# Fitting an antibody to a mixed-charge face of N-acetylglutamate synthase

This site on N-acetylglutamate synthase posed a problem of mixed chemistry. Acidic and basic side chains lay close together on its strands and loops, among leucines and a tyrosine, so a group suited to one residue could be at odds with its neighbour.

Target sequence: MRIDYDGRQFRKLESTDGVVAVYHQRDDLVWADFAGGPVRRGSVAGTCSEDGTLRLAYTMVLTGGEVIAGHSTNTPEEGADGELLLREEWERYGPHAESGTSYLSEVTERQKQEAVR

Starting antibody Fv: VH: QVQLVQSGAEVKKPGASVKVSCKASGYNSAIYPMHWVRQAPGQGLEWMGYILPAEDEIKYNEKFKGKATMTSDTSASTAYMELSSLRSDDTAVYYCARANNKIYSIAYWGQGTTVTVSS VL: DIVMTQSPSTLSASVGDRVTITCKASQSISSYLAWYQQKPGKAPKLLISDADLLLSGVPSRFSGSGSGTEFTLTISSLQPDDFATYFCQQYKSSSLTFGQGTKLEIK

The predicted pose of the binder on its target:
């Protein structure tokens, strides 16, 4: 099942002041910008497979000045409340090498209005 | 269906400790924050913190740092909240709770656990 | 912490009355505000999210309004089942805070 990510926004679960990612998509090409919480600015680009899985490379600048590069696989899942979740399996390169799993949920239309400010 | 079932009422003496459990069913509890909220007799609701097991994340209300310890057993789908060095003003009902992630507001509550601290 | 202040603390009203409960935040919380109803011996029940979003199964006589720092809960025609304590709660910050509560009593 292909998912259209274009114009959709995602953030860490229950995070109201954290990172928000704004996705764009053209065919199998996806890209996003993100910021919030400890992230001053970040960007991703990658591909969307037929099942909606994203394979992404990302860069970001943290509020402390660190520059991070890494990659992730974001797998779409149905959440407990029927929401779209992205299970993000990520890895950072270089001297900041670490890996982990995070979950992202879609931002509501009201929350998008607040982010405009 | 989402259910949060808490351990039974406890009566303790000052200086003791108590550990309240919250068993979650009907969803994957490891990937969602579990909140703890207390309500002293005749008082309002007071947020104590949350635990998010999948990300090894715990956030405490500053008021309860050192008093409360939150843990989880993901294989048992159970969250725990331990109170140490109990005083009479720790007498309250303690709730575990989870937000509905579509609306971002706490919507699922345990039945509450009454902890009574009496001398 | 974001302090939530409710008024009044106690409200006496009769069946059929229109009642309004107010909630003030110490700083802007945009629309990240929920309203709960709690009856004695029971866990709180979520009524409204996002300041004005009525949850499924909640009677249409309940409504919410406001943004920024001032919010209201309105019950348009009070029913016997509505006598309870009501709490507002902000979730703008991950450090959640509740108002002190408003006890709605039968007159």
């Amino acid at each position: 099942m292909r998912i259209d990510y274009d114009g959709r926004q995602f953030r860490k679960l229950e995070s109201t002041d954290g990172v928000v990612a704004v996705y764009h998509q053209r065919d199998d090409l996806v890209w996003a910008d993100f910021a919030g919480g400890p992230v001053r600015r970040g960007s991703v680009a990658g591909t969307c497979s037929e099942d909606g899985t994203l394979r992404l490379a990302y860069t970001m600048v943290l509020t402390g000045g660190e520059v991070i590069a890494g990659h992730s696989t974001n797998t779409p899942e149905e959440g407990a409340d029927g929401e779209l979740l992205l299970r993000e399996e990520w890895e950072r390169y270089g001297p900041h090498a670490e890996s982990g799993t995070s979950y992202l949920s879609e931002v509501t239309e009201r929350q998008k209005q607040e982010a405009v400010r | 269906q989402v259910q949060l079932v808490q351990s039974g009422a406890e009566v303790k003496k000052p200086g003791a400790s108590v550990k309240v459990s919250c068993k979650a069913s009907g969803y994957n509890s490891a990937i969602y924050p579990m909140h703890w909220v207390r309500q002293a007799p005749g008082q309002g609701l007071e947020w104590m913190g949350y635990i998010l097991p999948a990300e090894d994340e715990i956030k405490y209300n500053e008021k309860f740092k050192g008093k409360a310890t939150m843990t989880s057993d993901t294989s048992a789908s159970t969250a725990y909240m331990e109170l140490s060095s109990l005083r009479s003003d720790d007498t309250a009902v303690y709730y575990c709770a989870r937000a509905n992630n579509k609306i971002y507001s706490i919507a699922y509550w345990g039945q509450g656990t009454t902890v009574t601290v009496s001398s | 912490d974001i302090v939530m202040t409710q008024s009044p603390s106690t409200l006496s009203a009769s069946v059929g009355d229109r009642v309004t409960i107010t909630c003030k935040a110490s700083q802007s919380i945009s629309s990240y505000l929920a309203w709960y109803q709690q009856k004695p011996g029971k866990a709180p029940k979520l009524l409204i999210s996002d300041a004005d979003l009525l949850l499924s199964g909640v009677p249409s006589r309940f409504s919410g309004s406001g943004s920024g720092t001032e919010f209201t809960l309105t019950i348009s025609s009070l029913q016997p089942d509505d006598f309870a304590t009501y709490f507002c709660q902000q979730y703008k910050s991950s450090s959640l805070t509740f108002g002190q509560g408003t006890k709605l009593e039968i007159k």

All structures, and all verdicts on whether binding rose, fell or held, were computed rather than measured. Binder residues are marked HC (heavy chain) or LC (light chain), and unmarked residues belong to the target. Numbering runs sequentially along each chain and follows no antibody scheme. Each mutant was made from the running best, initially the starting Fv.

## CDR-L1 and CDR-H1

LC S30D could be thought of as a neutral swap for predicted binding. The CDR-L1 serine had rested against E114, and aspartate put a like charge beside that glutamate. The lack of a clear penalty suggested that this contact mattered little, and serine stayed.

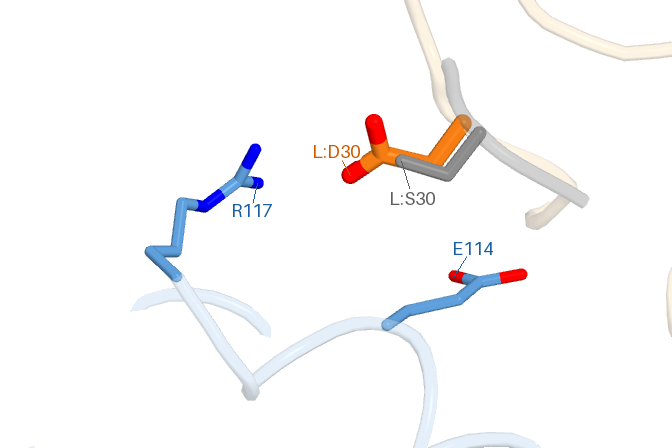
LC S30D near target E114 and R117, with the old side chain gray, the new one orange and target residues blue. The close-ups each come from a single predicted structure, whose polar contacts are dashed; the text counts only contacts that most of the models share.

With HC Y32W, the binder was predicted to grip the target far worse. The CDR-H1 tyrosine had lain against L13 and A80, hydrogen bonding to E83 and the A80 backbone. The mutant could not be placed reliably on the target. Tryptophan is larger and has no hydroxyl, so it probably disturbed both the fit and the hydrogen bonds.

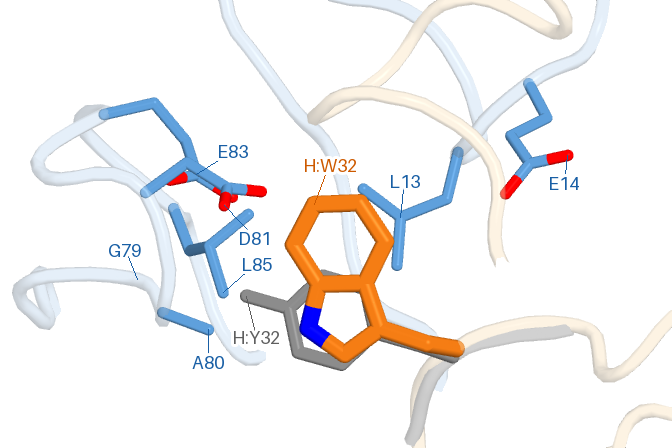
HC Y32W laid onto the earlier design's pose, with target L13, A80 and E83.

Bearing HC I31M, the binder bound less strongly in the model. Methionine kept isoleucine's contact with Y103 and also reached L85. Although other packing appeared, HC Y32 left L13, HC H35 lost its hydrogen bond to E14, and HC E57 lost its salt bridge to K12. The longer side chain may have shifted its neighbours.

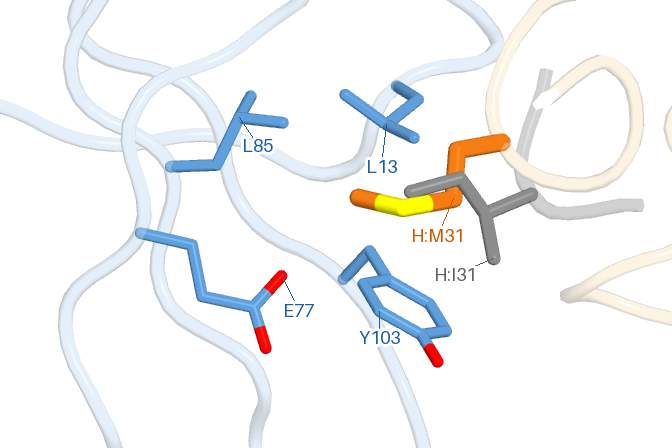
HC I31M with target L13, L85 and Y103.

## The charged contacts and CDR-H3

Modelling suggested that, upon HC E57K, the binder gained affinity. This CDR-H2 position traded a salt bridge with K12 for one with E14. HC Y50 and HC L52 settled against E14 and HC P33 against L13, though the hydrogen bonds from HC H35 to E14 and HC Y104 to S105 were lost. Since HC E55 already paired with K12, giving E14 its own countercharge was plausibly more useful. This mutant became the running best.

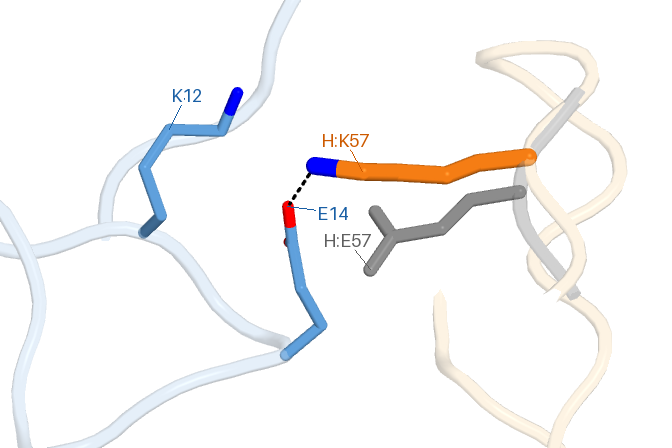
HC E57K with target K12 and E14.

The HC K102Q mutant was expected to bind less tightly than the running best. The CDR-H3 lysine had leaned on E83. Glutamine kept that contact, touched D81 and hydrogen bonded to its backbone, but these additions apparently could not replace a positive charge near two acids.

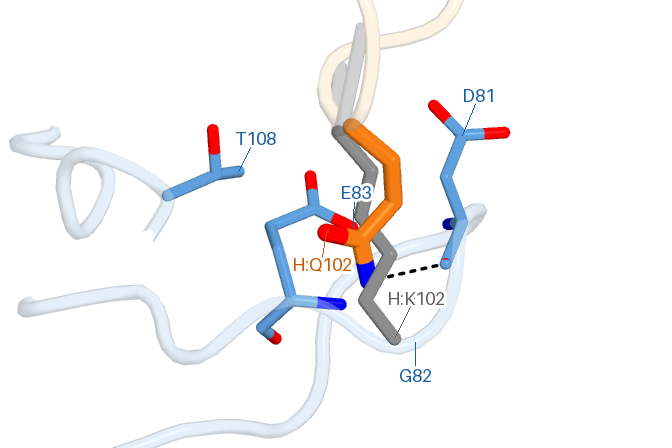
HC K102Q with target D81, G82 and E83.

Were LC D52R adopted, the model indicated, the target would be held more weakly. The CDR-L2 aspartate had formed a salt bridge with R110. Arginine found no lasting partner, as might be expected when one positive charge faces another.

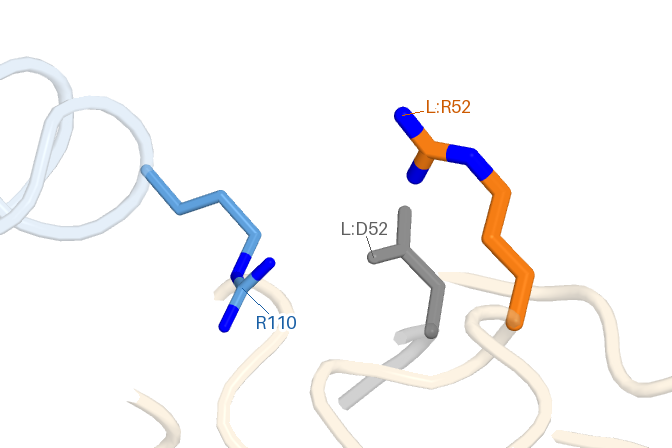
LC D52R with target R110.

HC Y104N amounted to a downgrade in predicted binding. The CDR-H3 tyrosine had hydrogen bonded to R11 while packing against R11, T16 and Q111. Asparagine preserved only the hydrogen bond, and LC D50 lost its salt bridge to R110. The ring's broad surface seemed to matter.

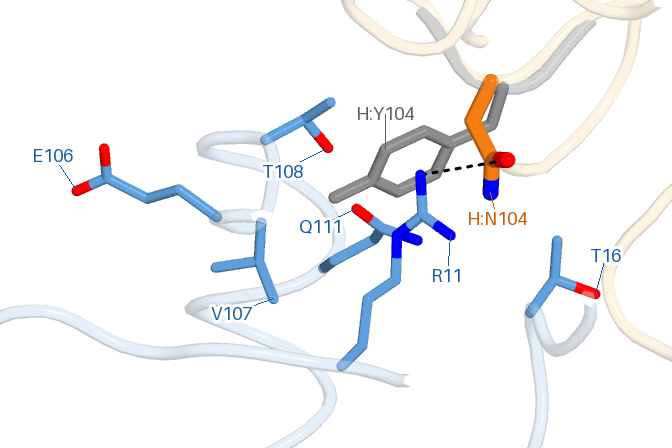
HC Y104N with target R11, T16 and Q111.

With HC A99H, the modelled grip was worse. The CDR-H3 alanine had only grazed D81, and histidine merely brushed L13 and D81. HC Y104 lost its hydrogen bond to R11, so the cost may have been indirect.

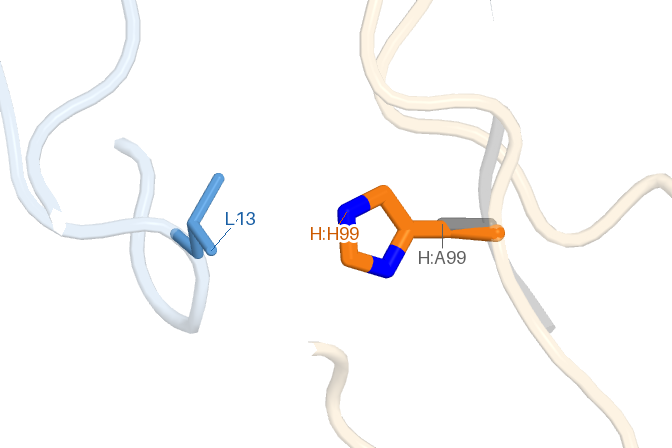
HC A99H with target L13.

## Around target K12, E14 and Y103

Carrying HC E55L, the binder was computed to bind far less strongly. Despite sitting near the like charge of E14, the CDR-H2 glutamate had paired with K12, touched S102 and hydrogen bonded to the Y103 backbone. Leucine made only glancing contact with E14 and T101. Losing the remaining salt bridge to K12 probably outweighed any relief from repulsion.

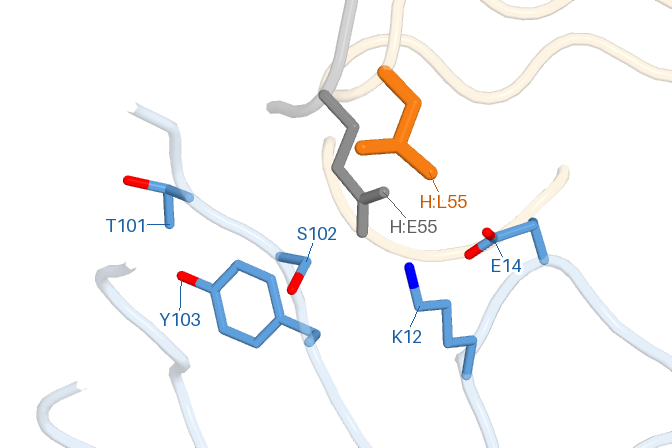
HC E55L with target K12, E14, S102 and Y103.

Modelling suggested that the binder retained its affinity upon HC I31V. Valine, branched like isoleucine but shorter, still met Y103. Given the methionine result, a compact hydrophobic group seemed to suit this position. Isoleucine stayed.

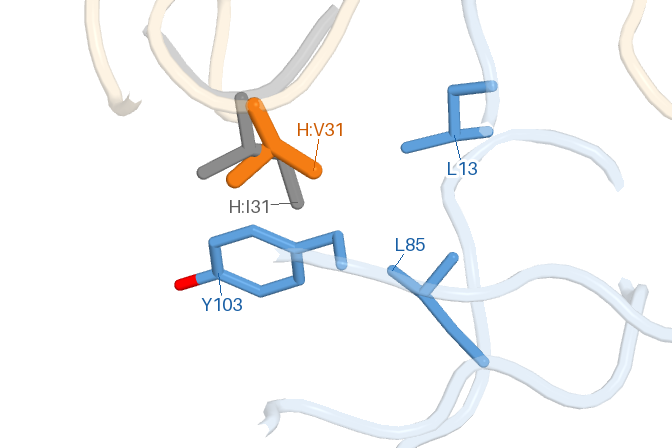
HC I31V with target L13, L85 and Y103.

The HC A54I mutant was predicted to bind more tightly than the running best. The CDR-H2 alanine had scarcely reached T101 and Y103, whereas isoleucine packed against both strand residues, probably burying more nonpolar surface. The swap was carried forward, making HC E57K/A54I the running best.

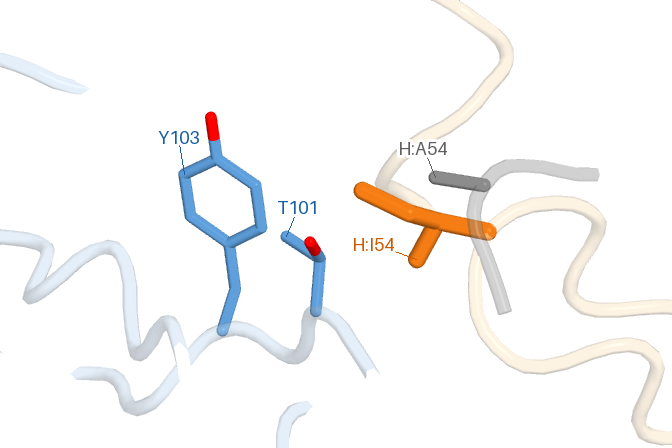
HC A54I with target T101 and Y103.

Were HC K57E adopted, the target would be held far more weakly, according to the model. This reversion restored the salt bridge to K12 and the hydrogen bond from HC H35 to E14. It gave up the salt bridge to E14, along with the packing of HC Y50 on E14 and HC P33 on L13. That supported the inference that E14 was best served by lysine.

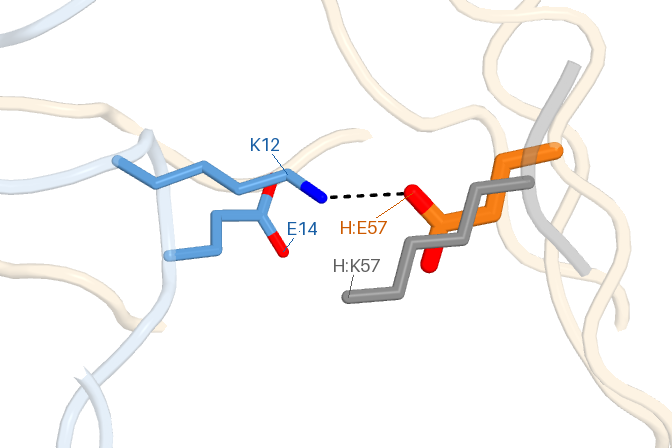
HC K57E with target K12 and E14.

## CDR-H3 and the flanks of the site

HC A99L was best regarded as neutral for computed binding. Like alanine, leucine hardly met the target, skimming T16 and D81, and a few contacts elsewhere lapsed. The contacts did not clearly explain why leucine was tolerated when histidine was not. Alanine stayed.

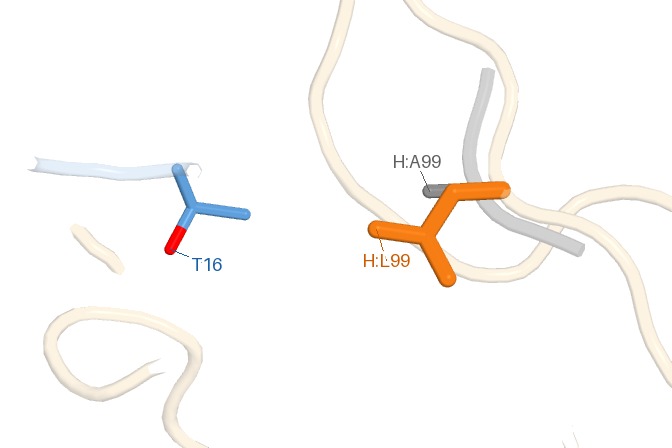
HC A99L with target T16.

With HC N101G, the binder gripped the target better in the prediction. Asparagine had hydrogen bonded to R11, D81, E83 and S105, while glycine made only backbone hydrogen bonds to D81 and S105. Nearby, HC Y104 gave up its R11 hydrogen bond and Q111 contact, settled against K12 and L13, and bonded to the K12 backbone. Glycine may have supplied the room or flexibility for that move. The swap joined the running best.

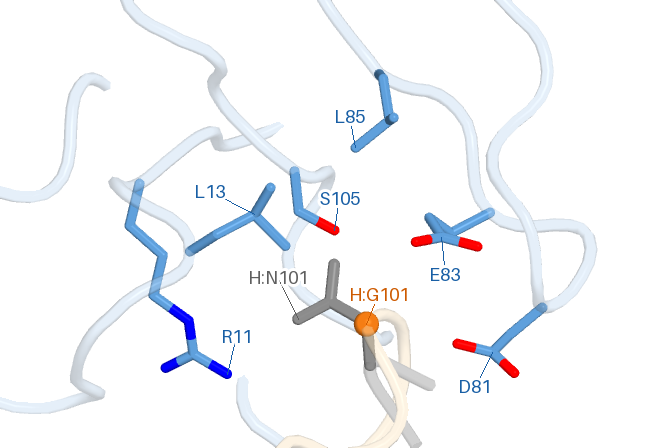
HC N101G with target R11, L13, D81, E83 and S105.

Bearing LC D52Q, the binder was predicted to bind far less strongly. Glutamine touched R110 but could not form aspartate's salt bridge, and the hydrogen bonds from HC G101 to S105 and HC Y104 to K12 also disappeared. Both swaps at this position pointed to a need for negative charge.

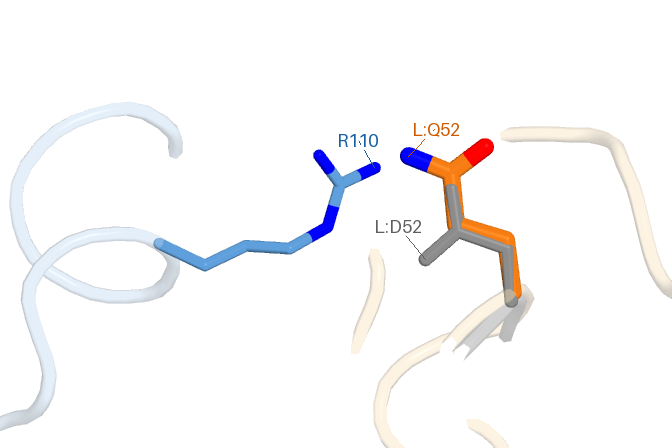
LC D52Q with target R110.

Upon HC I54Y, modelled affinity stayed about the same. Tyrosine covered T101 and Y103 as isoleucine had, and added S102. Isoleucine perhaps already captured most of the useful packing, and it was kept.

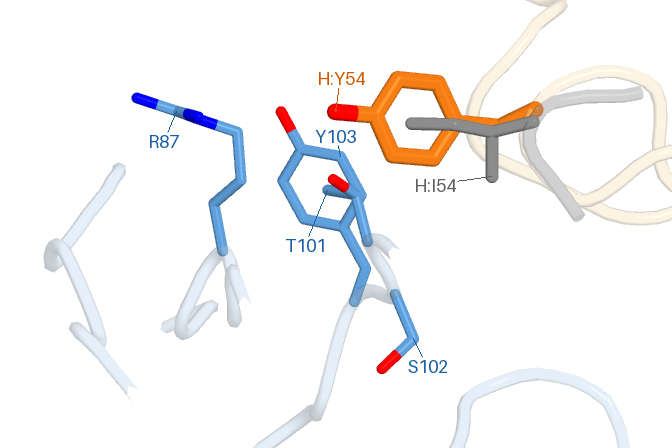
HC I54Y with target T101, S102 and Y103.

The HC K102L mutant was expected to bind far less tightly than the running best. Leucine kept lysine's contact with E83 and added D81, but set a nonpolar group against two carboxylates. As with glutamine, the missing positive charge was the likely cause, although lysine had shown no salt bridge there.

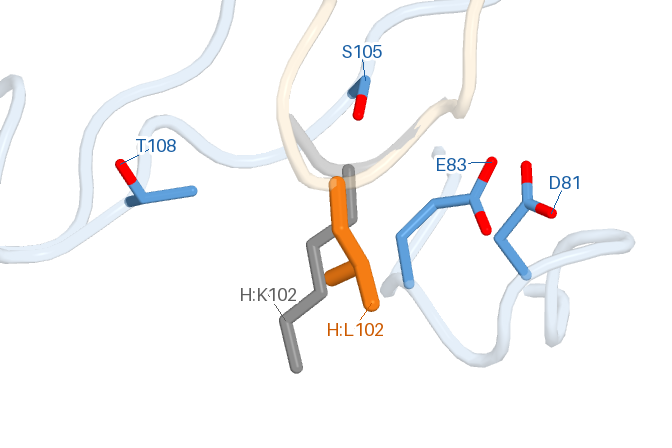
HC K102L with target D81 and E83.

## The whole interface

The overall best was HC A54I/E57K/N101G. Its predicted binding was far better than that of the starting Fv, and its interface was modelled with confidence.

Final sequences: VH: QVQLVQSGAEVKKPGASVKVSCKASGYNSAIYPMHWVRQAPGQGLEWMGYILPIEDKIKYNEKFKGKATMTSDTSASTAYMELSSLRSDDTAVYYCARANGKIYSIAYWGQGTTVTVSS VL: DIVMTQSPSTLSASVGDRVTITCKASQSISSYLAWYQQKPGKAPKLLISDADLLLSGVPSRFSGSGSGTEFTLTISSLQPDDFATYFCQQYKSSSLTFGQGTKLEIK

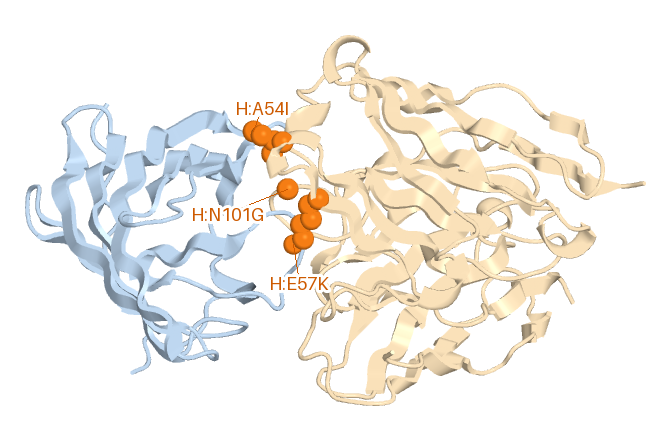
The final complex, with the target pale blue, the binder pale orange and side chains that differ from the start as orange spheres.

The predictions favored matching the target's charges locally: glutamate at HC 55 for K12, lysine at HC 57 for E14, lysine at HC 102 near D81 and E83, and aspartate at LC 52 for R110. Tyrosines at HC 32 and HC 104 combined packing with hydrogen bonds, with glycine preferred nearby at HC 101. Against Y103, the models favored isoleucine or valine at HC 31 and a substantial side chain, isoleucine or tyrosine, at HC 54.

They disfavored neutralizing or reversing any of those four charges, even where the replacement made more contacts. The other swaps to avoid were tryptophan at HC 32, asparagine at HC 104, methionine at HC 31 and histidine at HC 99.